The target was cathepsin S from Saimiri boliviensis boliviensis.

Target sequence: LPDSVDWREKGCVTEVKYQGSCGACWAFSAVGALEAQLKLKTGKLVSLSAQNLVDCSEKYGNKGCNGGFMTEAFQYIIDNKGIDSEASYPYKATDQKCQYDSKYRAATCSKYTELPYGREDVLKEAVANKGPVCVGVDASHPSFFLYRSGVYYDPACTQKVNHGVLVIGYGDLNGKEYWLVKNSWGSNFGEQGYIRMARNKGNHCGIASYPSYPEI

Starting nanobody, numbered sequentially: QVQLVETGGGLVQPGGSLRLSCTASGFTFSDSWDNWVRQAPGKGLEWLSLISDDSDTISYADSVKGRFTISRDNAKNTLYLQMNSLQPDDTAVYFCARVEFYSGGFGINGFAHWGQGTQVTVSS

Every structure and binding outcome described here was predicted by computation rather than measured.

The first step made Gly105→Tyr in the binder's CDR3, where the glycine had lightly touched target Asn66 through Phe69 and Asn162. Predicted binding was reduced relative to the starting design, which remained the reference, the best design so far. The mutant could not be placed confidently on the target, so its contacts offered no explanation.

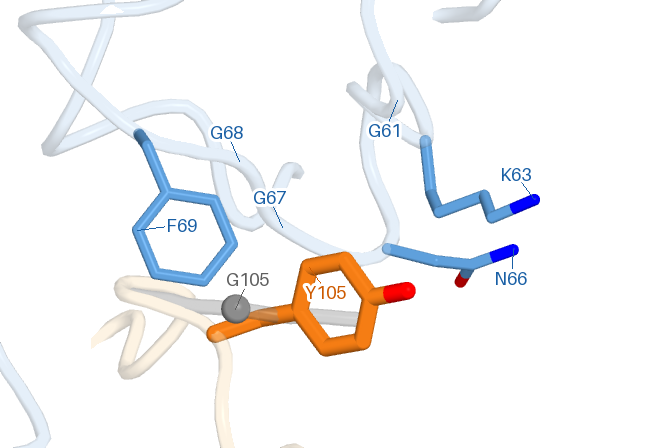
Gly105→Tyr near target Asn66 and Phe69, with the old residue gray, the new one orange and target residues blue. These views use one predicted model apiece and draw its polar contacts as dashes; the text follows the consensus of the predictions, so the two can differ.

Ile108→Phe replaced a CDR3 residue that packed against target Ala139, Asn162, His163 and Trp185 and made backbone hydrogen bonds to Gln19 and Trp185. Predicted affinity fell. No reliable binding arrangement emerged to show why, and isoleucine stayed.

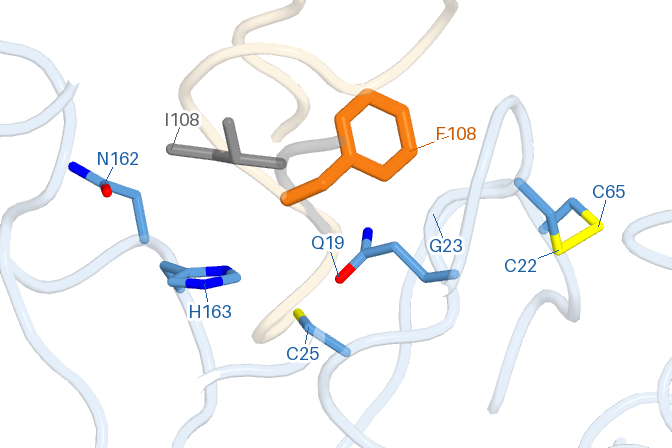
Ile108→Phe with target Gln19, Cys25 and His163.

Gly105→Thr put a small, branched side chain at the glycine beside target Gly67 and Gly68. It was predicted to be deleterious and was dropped, the binder's placement again being uncertain.

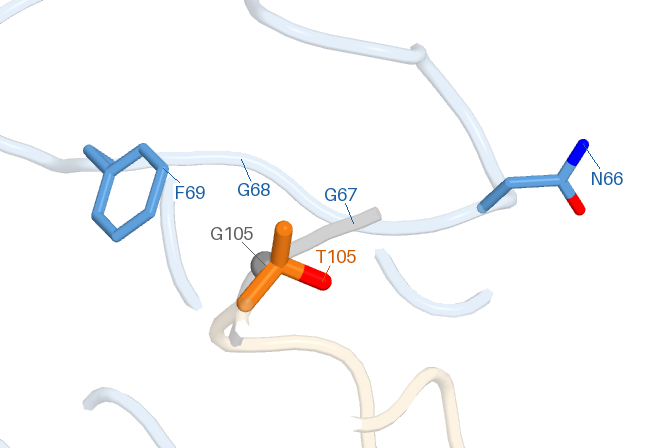
Gly105→Thr beside target Asn66 through Phe69.

Gly105→Leu brought an aliphatic side chain to the same lightly contacted site. This mutation was predicted to weaken binding and gave no dependable complex. Since aromatic, polar and aliphatic replacements all fared worse, the position probably needed glycine's small size or backbone freedom.

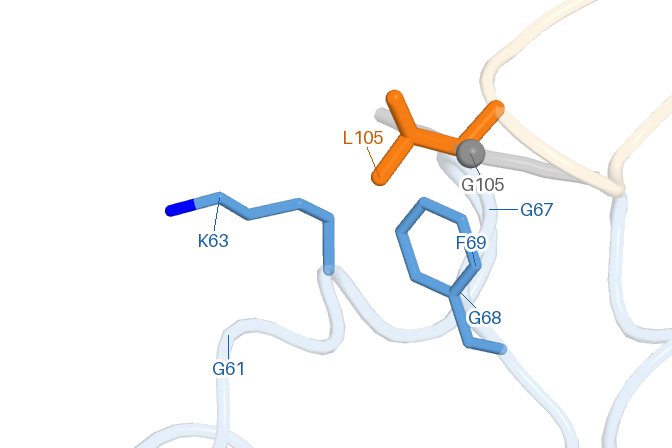
Gly105→Leu near target Lys63, Gly67 and Phe69.

In CDR1, Trp33→Leu replaced a ring that only grazed target Ser140 and Phe145. Predicted binding was improved, and the mutant became the reference. Leu33 packed against target Phe145, suggesting that the smaller hydrophobic side chain fitted this aromatic surface more easily.

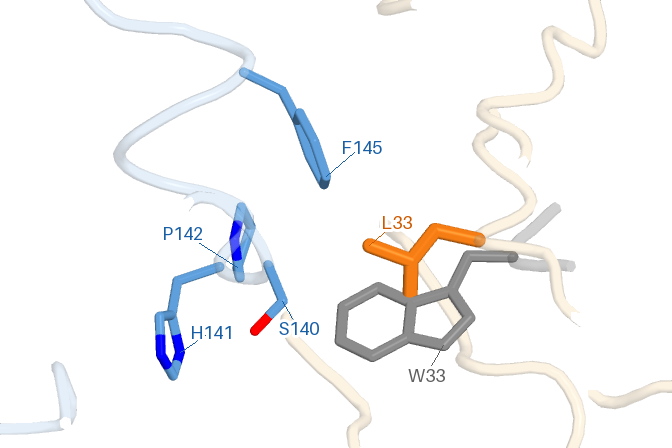
Trp33→Leu with target Ser140, Pro142 and Phe145.

Next came Asn109→Thr in CDR3, where asparagine had made glancing contact with target Gln19 through Cys22 and Trp185. Predicted affinity rose slightly, and the mutation was kept. Thr109 rested against target Ser21, while binder Leu45 reached target Leu146. Binder Ile108 gained target Phe145 but lost its packing on Asn162 and its hydrogen bond to Trp185. The compact threonine may have let the loop settle differently.

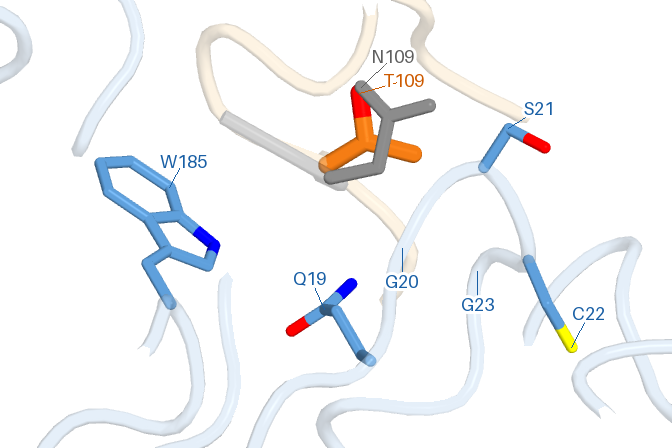
Asn109→Thr near target Gln19, Ser21 and Trp185.

Ile108→Phe was then repeated in this reference, where isoleucine lay against target Ala139, Ser140, Phe145 and His163, with backbone hydrogen bonds to Gln19 and His163. Predicted binding was essentially unchanged, so isoleucine remained. Phenylalanine added contacts with target Asn162 and Trp185, perhaps offset by lost packing at binder Leu45 and Thr109. The same mutation had thus behaved differently in two backgrounds.

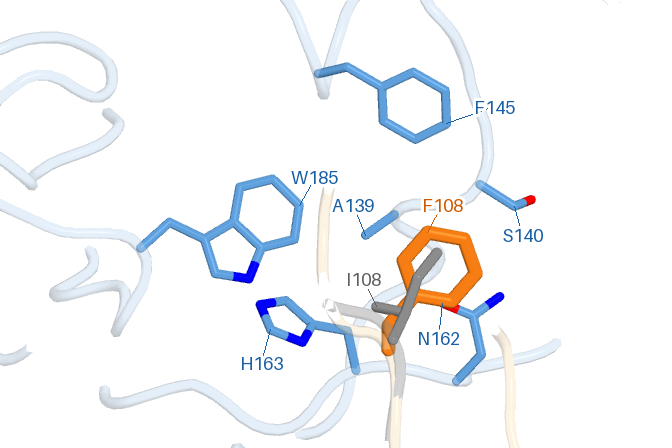
Ile108→Phe among target Phe145, Asn162, His163 and Trp185.

Tyr102→Gly/Ser103→Thr changed adjacent CDR3 residues. The tyrosine had packed against target Gly23 and Asn66 and hydrogen-bonded to the Ser21 backbone, whereas the serine only brushed Asn66. The pair was predicted to be slightly beneficial and was carried forward. Gly102 made little contact, but Thr103 formed a main-chain hydrogen bond with the backbone of target Asn66. That pairing may have outweighed the loss of the ring, although neither mutation was tested alone.

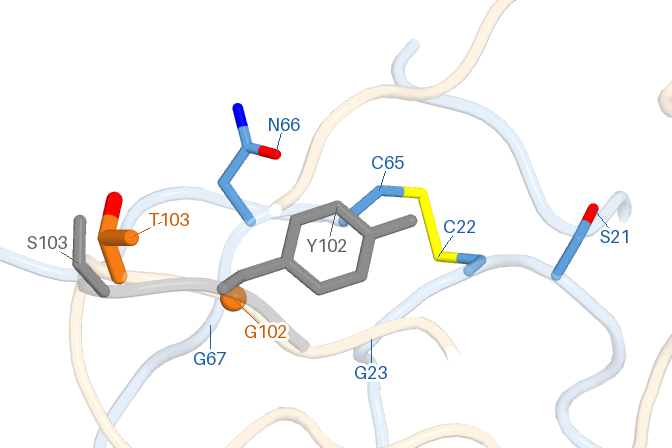
Tyr102→Gly/Ser103→Thr beside target Ser21, Gly23 and Asn66.

Gly104→His added a side chain to a CDR3 residue whose backbone paired with that of target Asn66. It was predicted to strengthen binding slightly and entered the reference. Histidine kept that pairing, extended it to target Gly68, hydrogen-bonded to the Gly61 backbone and packed against Gly61, Asn62, Lys63 and Phe69. Its polar ring apparently suited a loop offering both packing surface and exposed backbone.

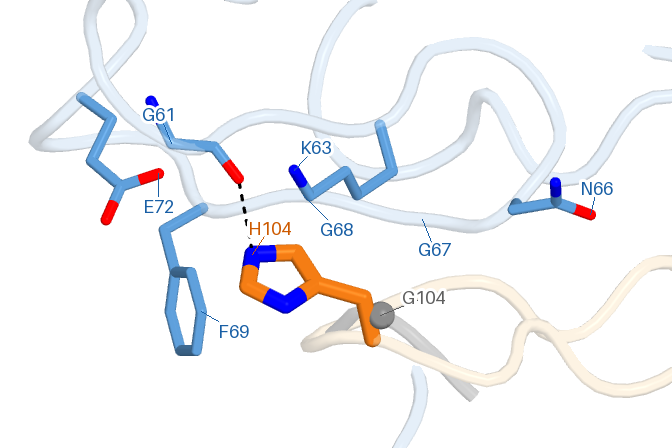
Gly104→His with target Gly61, Lys63, Asn66 and Phe69.

Ile108→Trp followed, replacing the side chain that now touched target Ala139, Ser140 and His163. The mutation was predicted to boost binding and was retained. Trp108 packed against target Ser140, Phe145, Asn162 and His163, and its backbone bonded to Trp185 as well as Gln19 and His163. Binder Glu100 and Thr103 gained hydrogen bonds to target Ser21 and Asn66, respectively, though some packing elsewhere was lost. The broad indole probably filled this partly aromatic site better than isoleucine or phenylalanine.

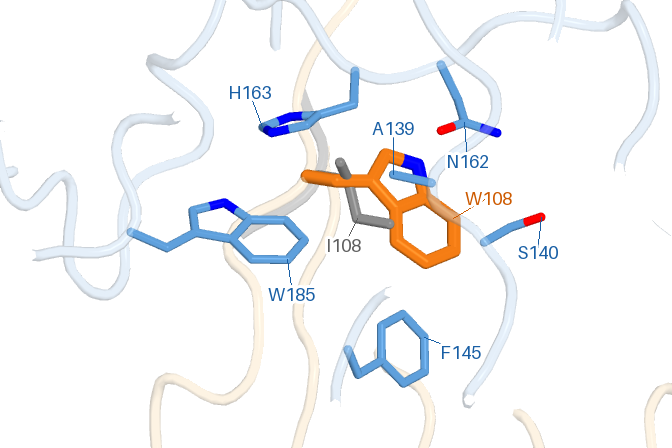
Ile108→Trp among target Ser140, Phe145, His163 and Trp185.

Asp56→Ser/Trp108→Phe altered both a CDR2 residue with no lasting target contact and the indole lying against target Phe145 and His163. Predicted affinity fell, and neither mutation was kept. Phe108 packed similarly but lacked the backbone hydrogen bonds to target His163 and Trp185. The smaller ring was the likelier cause, although an effect of Ser56 could not be excluded.

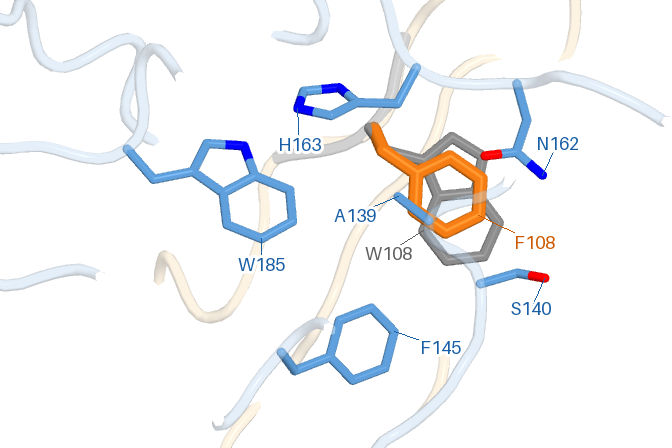
Trp108→Phe with target Phe145, His163 and Trp185.

The next step, Thr109→Trp, enlarged a residue whose backbone hydrogen-bonded to target Trp185. Predicted binding was greatly reduced, and the reference stood. Although the new ring lay along target Gln19 through Gly23, binder residues 108 and 109 lost their bonds to target Trp185, and binder Glu100 and His113 lost theirs to target Ser21. Its bulk seemingly displaced the surrounding polar network.

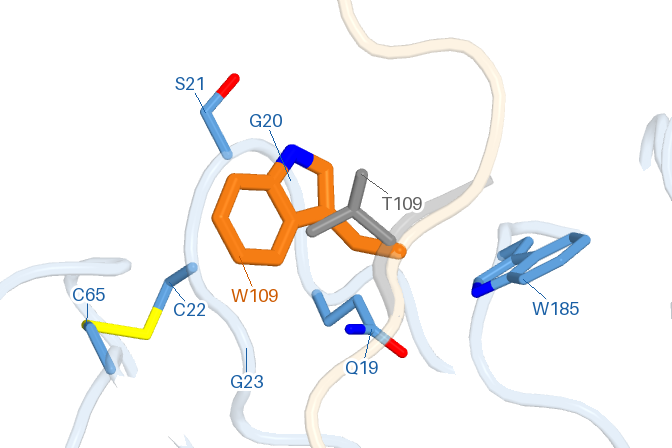
Thr109→Trp near target Gln19, Ser21 and Trp185.

His104→Glu/Gly110→Tyr replaced the histidine contacting target Gly61 through Lys63 and Phe69, together with a CDR3 glycine that skimmed target Trp185. The combination was predicted to diminish binding sharply and was discarded. Tyr110 reached target Phe145, Trp185 and Phe189, but Glu104 lost Gly61, Asn62 and Phe69. Hydrogen bonds from binder Glu100 and Thr103 also disappeared. Loss of the histidine ring, the added charge or crowding by tyrosine could each have contributed.

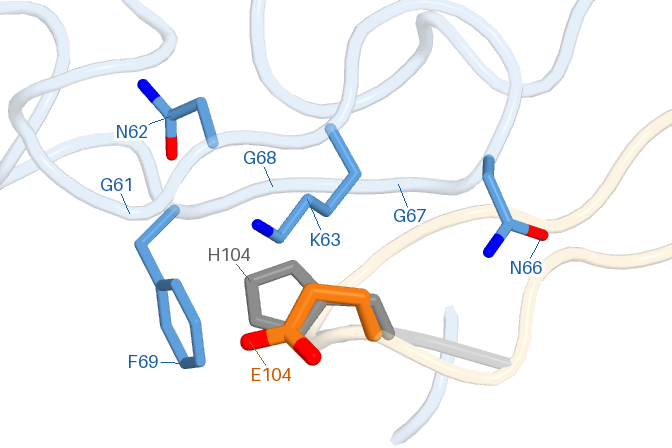
His104→Glu beside target Gly61, Asn62, Lys63 and Phe69.

Leu50→Tyr/Phe106→Tyr involved a CDR2 leucine touching target Pro142 and a CDR3 ring seated among target Phe69, Met70, Gly136 and Val161 through Gly164. Together they were predicted to be about neutral, leaving the reference in place. Both tyrosines reproduced their predecessors' contacts. The sites appeared to accommodate them, though opposing effects might have cancelled.

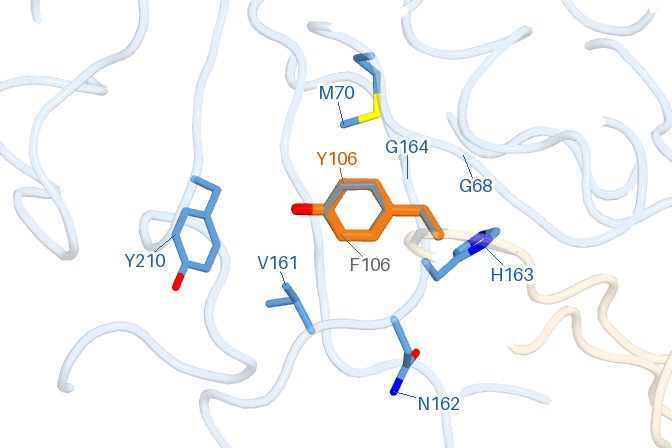
Phe106→Tyr among target Met70, Val161 and Gly164.

Trp108→Leu exchanged the indole packed against target Ser140, Phe145, Asn162 and His163 for a smaller aliphatic group. It was predicted to weaken binding and was rejected. Leucine touched target Ala139, His163 and Trp185 but lost the other packing and the backbone bond to Trp185, consistent with a site that favored a large, flat ring.

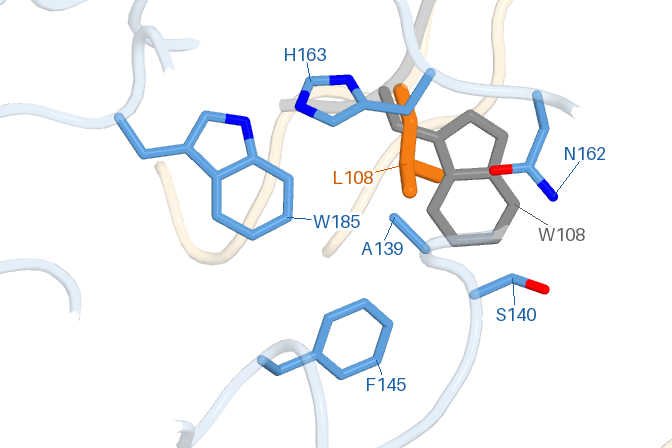
Trp108→Leu with target Ala139, Phe145, His163 and Trp185.

The best design therefore carried Trp33→Leu/Tyr102→Gly/Ser103→Thr/Gly104→His/Ile108→Trp/Asn109→Thr. Its predicted binding was greatly improved over the start, with moderate confidence in the modelled interface.

Final sequence: QVQLVETGGGLVQPGGSLRLSCTASGFTFSDSLDNWVRQAPGKGLEWLSLISDDSDTISYADSVKGRFTISRDNAKNTLYLQMNSLQPDDTAVYFCARVEFGTHGFGWTGFAHWGQGTQVTVSS

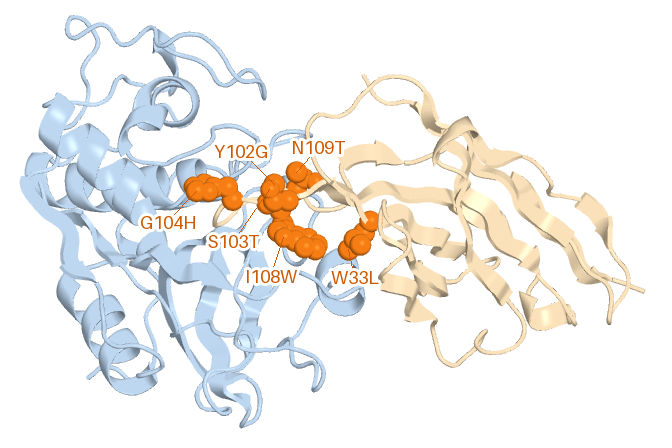
The final complex, with the target pale blue, the binder pale orange and the side chains that differ from the start shown as orange spheres.

Overall, the predictions favored an interface carried by CDR3, with binder residues 103, 104, 106 and 107 pairing with the target backbone at Asn66, Gly68 and Asn162. They favored histidine at 104 beside target Gly61 through Lys63, and tryptophan at 108 against target Phe145 and His163. An aromatic ring at binder position 106 occupied the site around target Met70, although no nonaromatic residue was tried there. Hydrophobic binder residues Trp47, Leu50, Val99 and Phe111 covered target Pro142, Phe145 and Leu146, and leucine was preferred to tryptophan at binder position 33.

The predictions also favored keeping the binder's Gly105 and a compact residue such as threonine at 109. They disfavored shrinking Trp108, placing tryptophan at 109 and combining Glu104 with Tyr110. In the last two cases, extra aromatic packing did not appear to compensate for the hydrogen bonds that were lost.